Side-chain changes in a nanobody designed against bleomycin resistance protein

Target, bacterial bleomycin resistance protein: MNASRMNPILPVSDLPHVVAVLTSILGRRATFVDGERWAQFDLGGGRLALAAGGAAEDGPALAVKVSRLDATVARLRADGYRVGDTGRGPHERSATVTVDGATGWSVVLYEPLEP

Starting nanobody, numbered sequentially along its chain: QVQLQESGGGLVQAGGSLRLSCAASGSISSVNLMGWYRQAPGKEREFVAGITTDGIALYADSVKGRFTISRDNAKNTVYLQMNSLKPEDTAVYYCAVVRVDLLYGGYLLDESDAYWGQGTQVTVSS

Predicted complex (target, then binder):
């Protein structure tokens, strides 16, 4: 199976407030909070990230962990979908798929780097 | 292959302190976090604290300010100093090596292929 995890990433302007609201709604504390810039929640196998500050500038995303990034990108392009250039971060390679340009969110495919 | 050995658990009164240690044998990649999860009876295993190879510490909200994680990279060993212990901290504590995905400058823990120790019991009496 190529895809192994979906991770919604939601931009927020006031991280402590949103963490408090979600804690109340979910009845569960954040898995961790990193300053006022990032938080992770886990519930029932689902994972949600909240991004604030500079991290929020990339907008809403559904981050999908894949094992075969280059093949997936090639297939999407062959089928006519817009996929940006493959980038490299410290832990993963990634590419952004434009799904709905009008709503401003995207799918970010990422493949972990082997050490 | 990574093998993990925990030590330092035990019985302590509420308000007390314990220090856990975990030594890893084998190579720990820069894409991993080494740290601690815990599991109380009848509950899911939950993240407690972890530290990256370059020293970034992450804490569960429930332990932040009371627990401190540190790492000796030369010995591949992490330490968890647990202060102001509460009965709710009672659990089996597992050392773990877990993949960290870095997206949008944030951390996503991925336990799918984690290495786990055998666990050490911490019991906090009221």
């Amino acid at each position: 199976m190529n895809a192994s995890r979906m991770n919604p990433i939601l931009p927020v302007s006031d991280l402590p407030h949103v963490v408090a609201v979600l804690t109340s709604i979910l009845g569960r504390r954040a898995t961790f909070v990193d300053g006022e810039r990032w938080a992770q929640f886990d519930l029932g196998g689902g994972r949600l990230a909240l991004a604030a500050g500079g991290a929020a500038e990339d907008g809403p995303a559904l981050a999908v962990k894949v094992s075969r990034l280059d093949a997936t990108v090639a297939r999407l392009r062959a089928d006519g979908y817009r996929v940006g250039d493959t980038g490299r971060g410290p832990h993963e390679r990634s590419a952004t798929v434009t799904v709905d340009g009008a709503t401003g969110w995207s799918v970010v495919l990422y493949e972990p780097l082997e050490p | 292959q990574v093998q993990l050995q925990e030590s330092g658990g035990g019985l302590v009164q509420a308000g007390g302190s314990l220090r856990l240690s975990c030594a890893a044998s084998g190579s720990i990649s820069s894409v991993n976090l080494m740290g601690w999860y815990r599991q109380a009876p009848g509950k899911e295993r939950e993240f407690v604290a972890g530290i990256t190879t370059d020293g970034i510490a992450l804490y569960a909200d429930s332990v932040k300010g009371r627990f401190t994680i540190s790492r000796d990279n030369a010995k591949n060993t992490v330490y968890l100093q647990m202060n102001s212990l509460k009965p709710e901290d009672t659990a089996v504590y597992y050392c773990a090596v877990v993949r960290v995905d870095l997206l949008y400058g944030g951390y996503l823990l991925d336990e799918s292929d984690a290495y786990w120790g055998q666990g050490t019991q911490v019991t906090v009496s009221s």

Every structure and outcome here comes from a computed prediction, and none was measured in a lab.

1. Changing the binder's Val100 to Ile and Tyr104 to Arg, both in CDR3, gave a variant superior to the start by the score, and it became the running best. Tyr104 had rested against the target's Ile9, Trp38, Asp58, Ala61 and Val108. Arg104 kept the contact with Asp58 and hydrogen bonded to the backbone of target Gly59. Ile100 only grazed target His91, where valine had packed and made a backbone hydrogen bond. A positive side chain beside Asp58 is a plausible source of the gain, but the two changes were not separated.

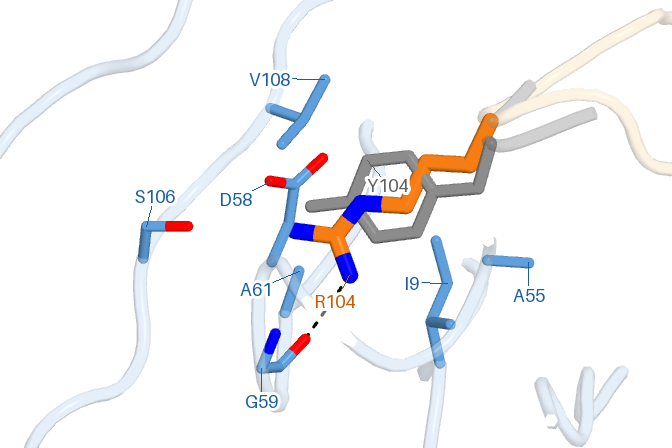
Tyr104 to Arg, with the old side chain in gray, the new one in orange and target residues including Ile9, Asp58 and Gly59 in blue. Each close-up shows one of several predicted models, with close polar atoms joined by dashes; a bond that most other predictions lack is treated as absent in the text.

2. Ile56 to His, in CDR2, was superior by the score and was carried forward. Isoleucine had no stable contact with the target, whereas histidine lay against target Asp34 and hydrogen bonded to it. The binder's Leu58 also gained contact with Asp34, and its Asp61 with target Arg29. The likely lesson is that an idle hydrophobic residue near a carboxylate can usefully become a hydrogen bond donor.

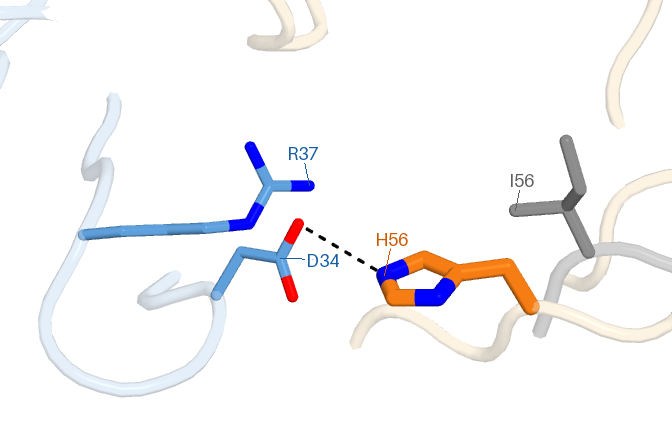
Ile56 to His, shown with target Asp34 and Arg37.

3. With Arg99 changed to Thr in CDR3, the variant was far inferior by the score and was dropped. Arginine had hydrogen bonded to the backbone of target His91 and Leu113 and leaned on Pro112, while threonine merely brushed target Lys65. Removing a positive charge from beside that lysine might look helpful, but the short side chain apparently gave up much more than it relieved.

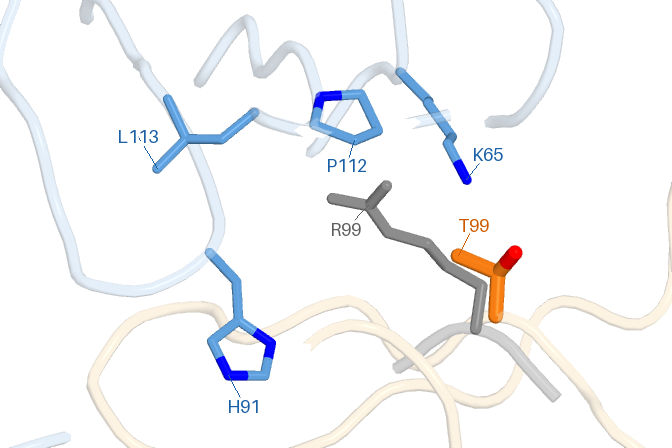
Arg99 to Thr, shown with target Lys65, His91, Pro112 and Leu113.

4. Arg99 to Tyr together with Asp101 to Tyr, both in CDR3, came out about level with the running best, which stayed in place. Tyr99 held no lasting contact. Asp101 had formed a salt bridge with target Lys65 and a hydrogen bond with Tyr110. Tyr101 instead hydrogen bonded to Lys65 and packed against target Glu92, Tyr110 and Pro112. Broader packing at position 101 may have offset the loss of the arginine.

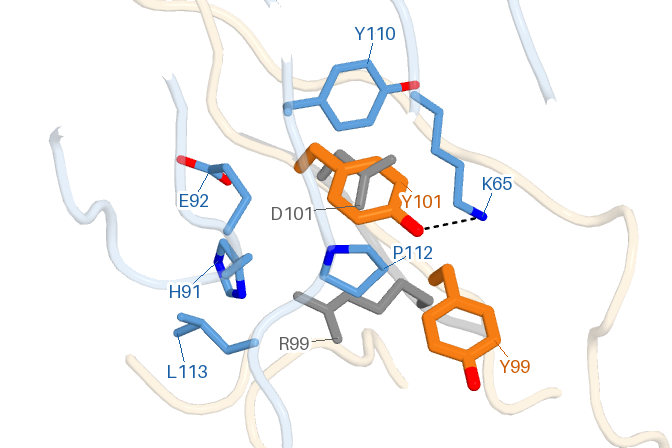
Arg99 to Tyr and Asp101 to Tyr, with target residues including Lys65, Glu92, Tyr110 and Pro112.

5. The pairing of Ser29 to Met in CDR1 and Leu108 to Gln in CDR3 was inferior by the score and was not kept. Methionine touched target Pro115, just as serine had. Leu108 had sat against the target's Asn7, Trp38 and Arg47, and glutamine kept Trp38 and hydrogen bonded to Asn7 but lost Arg47. This site may prefer a nonpolar side chain to an extra hydrogen bond, although a cost from Met29 cannot be excluded.

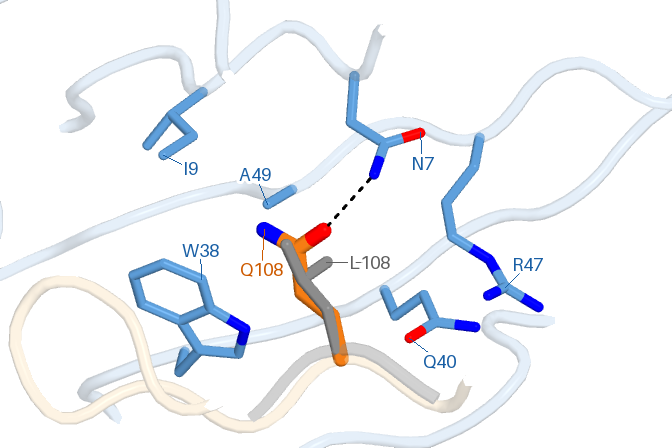
Leu108 to Gln, with target residues including Asn7, Trp38 and Arg47.

6. Leu58 to His in CDR2, combined with Ile100 to Ser in CDR3, proved far inferior by the score and was discarded. His58 met the same target residues as leucine, Phe32 and Asp34, but nearby the binder's His56 stopped packing against Asp34 and its Phe47 left target Thr31. In the running best, Ile100 had both packing and a backbone hydrogen bond with target His91, and serine retained neither. Two hydrophobic residues became polar at once, so either could have been responsible.

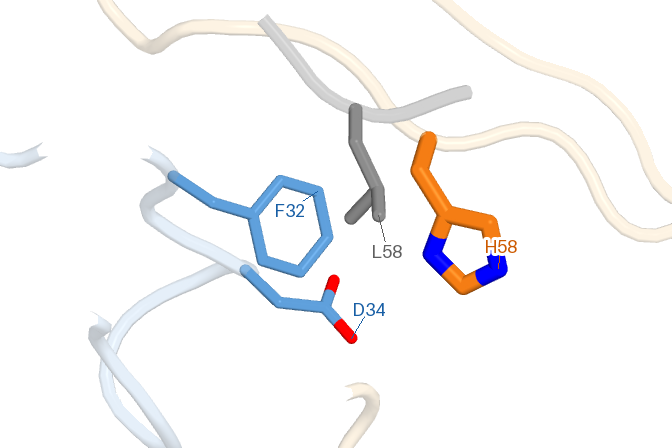
Leu58 to His, shown with target Phe32 and Asp34.

7. Returning His56 to Ile in CDR2 while changing Leu108 to Ile in CDR3 made the variant inferior by the score, so the running best stood. Position 56 lost its hydrogen bond and packing with target Asp34. Ile108 still reached target Asn7 and Trp38, but not Arg47. Since histidine alone had helped in variant 2, its removal could explain the result without much cost from Ile108.

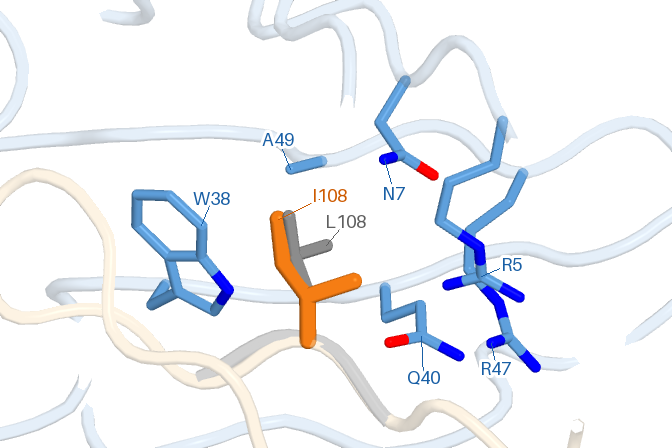
Leu108 to Ile, with target residues including Asn7, Trp38, Gln40 and Arg47.

8. Asn32 to Arg, in CDR1, left the score essentially unchanged and was not adopted. Neither side chain engaged the target consistently, which probably explains why added length and charge mattered so little.

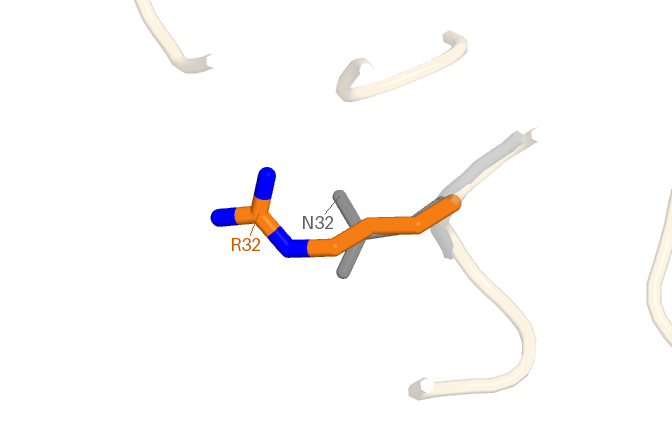
Asn32 to Arg, with no target residue near enough to be drawn.

9. By the score, Leu102 to Asp in CDR3 was inferior, and leucine stayed. Both residues packed against target Pro90 and His91 and made a backbone hydrogen bond to Glu92. However, hydrogen bonds were lost on the same loop, from binder Ile100 to target His91 and from binder Asp101 to target Tyr110. A carboxylate is probably a poor partner for a proline ring, and placing it near Glu92 may have unsettled the loop.

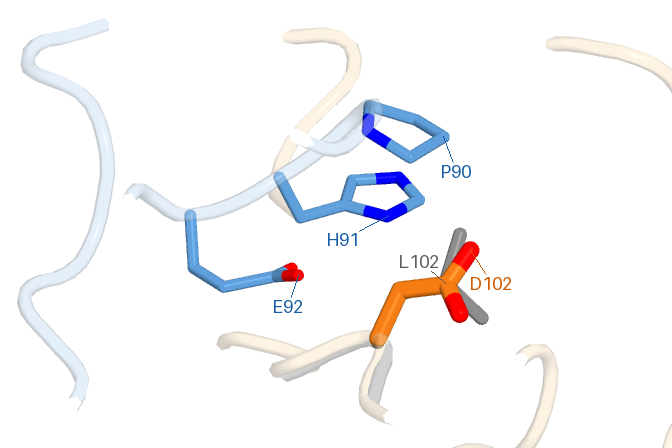
Leu102 to Asp, shown with target Pro90, His91 and Glu92.

10. A variant carrying Gly106 to Glu and Tyr107 to Phe in CDR3 was inferior by the score and was set aside. Glycine had only skimmed target Arg37 and Trp38. Glutamate formed a salt bridge with Arg37 and lay against Trp38, but also approached the like charge of target Asp34, where binder His56 lost its packing. Phe107 preserved tyrosine's backbone hydrogen bond to Trp38. Repulsion or lost glycine flexibility may have outweighed the new salt bridge, though the missing hydroxyl could also have counted.

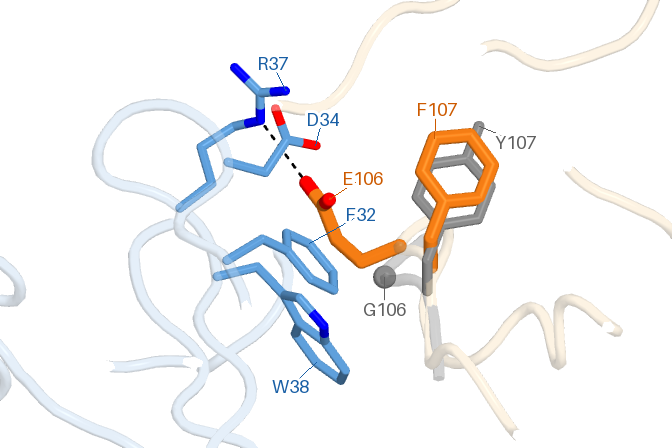
Gly106 to Glu and Tyr107 to Phe, shown with target Phe32, Asp34, Arg37 and Trp38.

11. Arg99 to Leu plus Glu111 to Tyr, both in CDR3, was far inferior by the score and went no further. Leucine kept none of arginine's contacts with target His91, Pro112 and Leu113. Tyr111 replaced a salt bridge to target Arg47 with packing and a backbone hydrogen bond. The nanobody also shifted on the target, and its His56 came away from Asp34. Removing charged anchors from both ends of the loop may have allowed that movement.

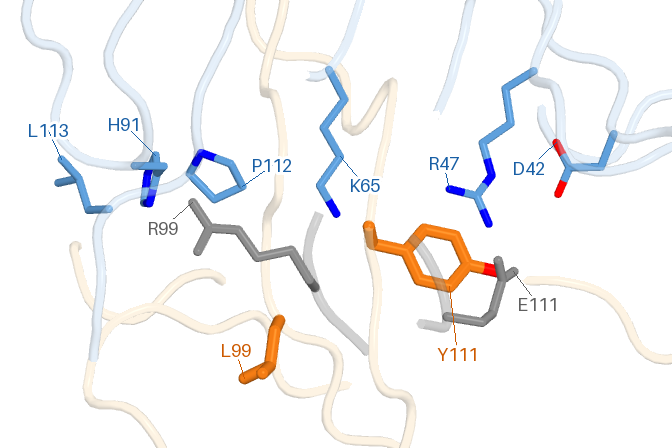
Arg99 to Leu and Glu111 to Tyr, with target residues including Arg47, His91, Pro112 and Leu113.

12. Changing both Gly106 to Ser and Leu108 to Ser in CDR3 produced a variant far inferior by the score, and neither change was kept. The nanobody could not be placed reliably on the target, so there were no new contacts to interpret. Losing leucine's packing against target Asn7, Trp38 and Arg47 is one possible cause, and restricting the backbone at position 106 is another.

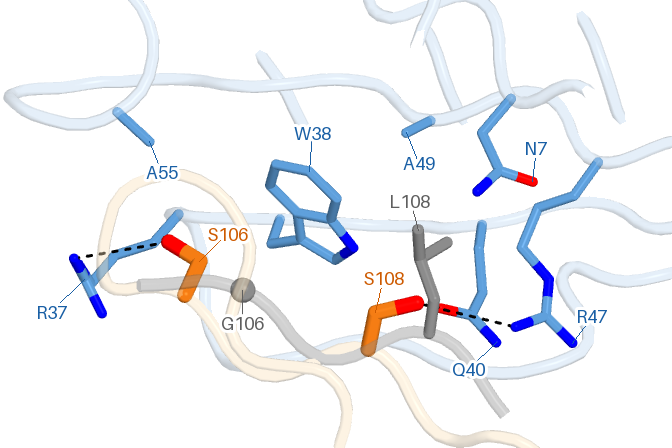
Gly106 to Ser and Leu108 to Ser, with target residues including Asn7, Arg37, Trp38 and Arg47.

13. Tyr107 to Asp with Asp110 to Leu, both in CDR3, was far inferior by the score and was rejected. The predicted binding position was again too uncertain to read. Asp110 had formed salt bridges with target Arg5 and Lys65, which leucine cannot do, and Tyr107 had made a backbone hydrogen bond to target Trp38. The lost charge pairing is a reasonable suspect, but so is exchanging an aromatic ring for a small acid.

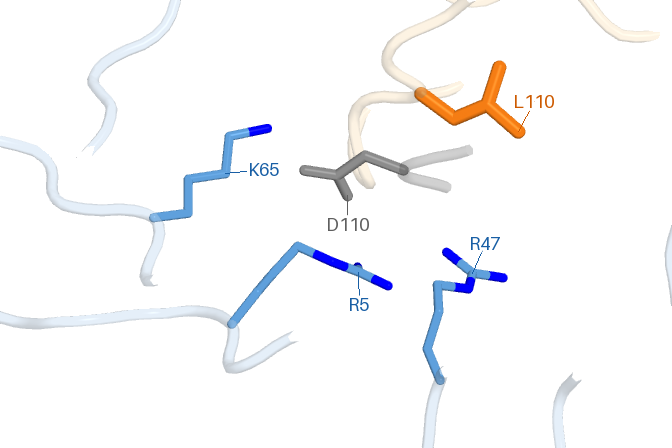
Asp110 to Leu, with the variant laid onto the earlier design's pose beside target Arg5, Arg47 and Lys65.

14. The CDR3 changes Ile100 to Arg and Ser112 to Arg were together far inferior by the score, leaving the running best as it was. Arg100 hardly reached target His91, giving up isoleucine's packing and backbone hydrogen bond. Ser112 had no regular partner, while Arg112 hydrogen bonded to the backbone of target Ser4 but sat close to target Arg5. Both the lost packing and the repulsion between arginines may have contributed.

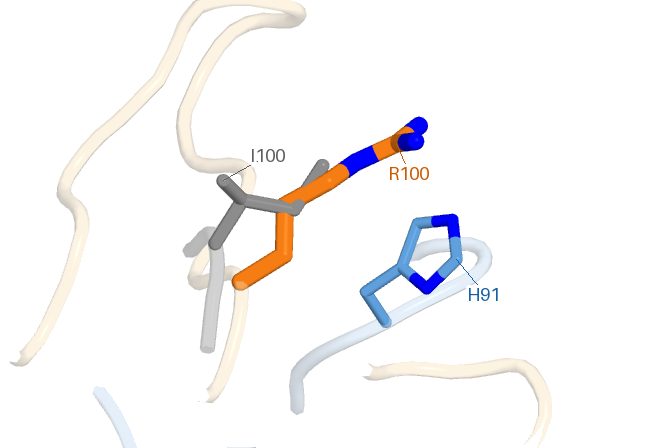
Ile100 to Arg, shown with target His91.

15. On its own, Gly105 to Trp in CDR3 was far inferior by the score, so glycine remained. Tryptophan packed against the target's Ile9, Trp38, Ala55 and Val108 and hydrogen bonded to Asp58. Yet glycine's backbone hydrogen bond to target Arg37 disappeared, as did the bonds from binder Lys64 and Arg99 to the backbone of target Val33 and His91, respectively. The bulky ring seems to have won local contacts at the expense of the wider fit.

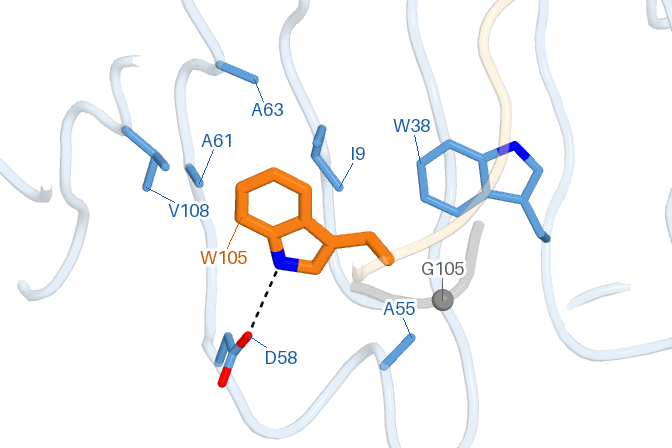
Gly105 to Trp, with target residues including Ile9, Trp38, Ala55, Asp58 and Val108.

16. Asp101 to Val with Ser112 to Asp, both in CDR3, was superior by the score and became the running best. Val101 gave up the salt bridge to target Lys65 and the hydrogen bond to Tyr110, and packed against target Glu92, Tyr110 and Pro112, much as Tyr101 had. Asp112 turned an unused position into salt bridges with target Arg5 and Lys65. Meanwhile, binder Arg99 left target His91 and Pro112 to pair with Glu114, and binder Arg104 gained a hydrogen bond to target Ser106. The changes may have been complementary, with valine supplying nonpolar packing while the new aspartate took over at Lys65, but neither was tested alone.

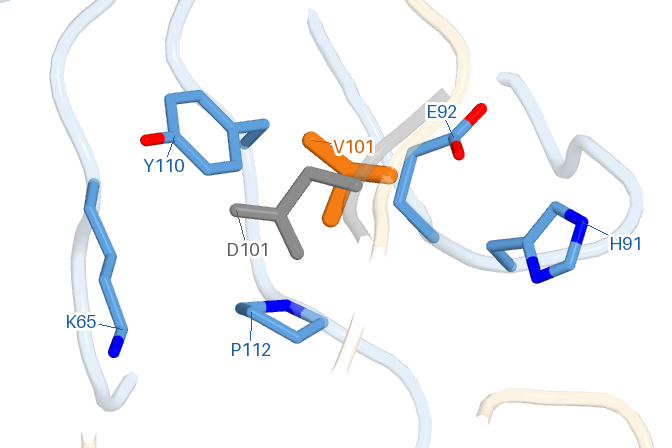
Asp101 to Val, with target residues including Lys65, Glu92, Tyr110 and Pro112.

17. Arg99 to Ser, in CDR3, was inferior by the score to this new running best and was not retained. The salt bridge with target Glu114 vanished, and serine found no steady partner. As with threonine earlier, a short side chain apparently could not span the distance to the target's C-terminal stretch.

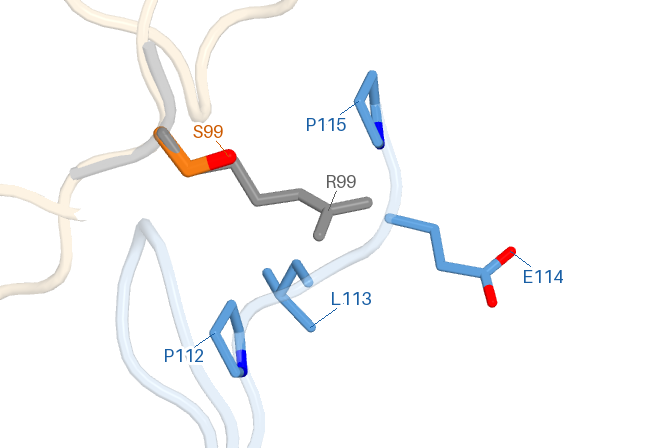
Arg99 to Ser, shown with target Pro112, Leu113, Glu114 and Pro115.

18. Changing Leu103 to Asn and Arg104 back to Tyr in CDR3 gave a variant inferior by the score, which was also dropped. Leu103 had rested on target Glu92 and Tyr110, whereas asparagine touched target Ile9 instead. Tyr104 recovered its original, largely hydrophobic contacts but lacked arginine's salt bridge to target Asp58 and hydrogen bonds to Gly59 and Ser106. This agreed with variant 1 in suggesting a preference for arginine, although a second change accompanied it both times.

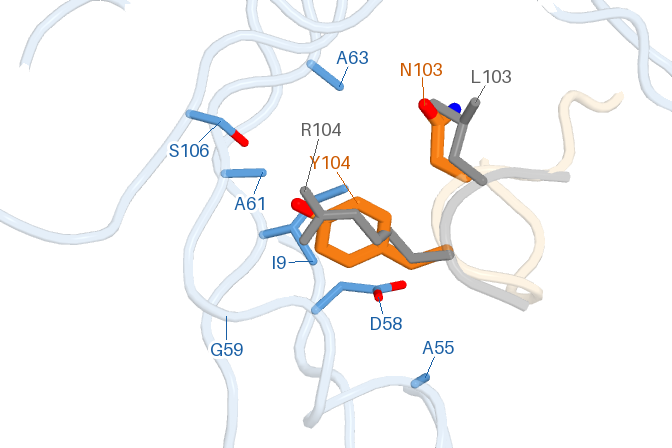
Leu103 to Asn and Arg104 to Tyr, with target residues including Ile9, Asp58, Gly59 and Ser106.

The best design overall was variant 16, which was far superior to the start by the score and had a confidently predicted interface. It carried Ile56 to His, Val100 to Ile, Asp101 to Val, Tyr104 to Arg and Ser112 to Asp.

Final nanobody: QVQLQESGGGLVQAGGSLRLSCAASGSISSVNLMGWYRQAPGKEREFVAGITTDGHALYADSVKGRFTISRDNAKNTVYLQMNSLKPEDTAVYYCAVVRIVLLRGGYLLDEDDAYWGQGTQVTVSS

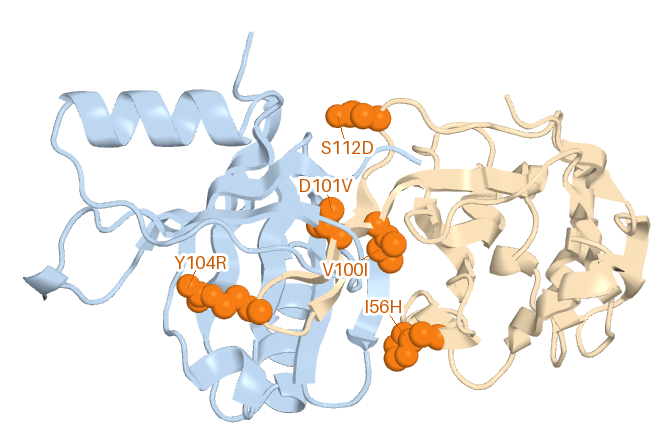
The whole final complex, with the target in pale blue, the binder in pale orange and the side chains that differ from the start as orange spheres.

Against this target, the predictions favored an interface carried mainly by CDR3, with charges matched to their local surroundings. Acidic binder residues at 110, 111 and 112 faced the target's basic patch of Arg5, Arg47 and Lys65. Long, positive arginines at 99 and 104 reached target Glu114 and Asp58. Nonpolar side chains at 100 to 103 covered the target surface around Pro90, His91, Glu92, Tyr110 and Pro112, while binder Leu108 and Leu109 lay against target Trp38 and Phe32, respectively. Outside CDR3, a hydrogen bonding histidine at 56 suited target Asp34, the only gain traced to a single change, and binder Phe47 and Leu58 added packing on target Phe32.

The predictions disfavored a short side chain at binder position 99, an acid at 102 and a bulky ring in place of Gly105. With less certainty, because the changes came in pairs, they also argued against replacing Gly106, making 58, 100, 103 or 108 polar, removing the acids at 110 and 111, or putting a positive charge at 112. New local contacts tended not to help when they came at the cost of those already holding the rest of the interface.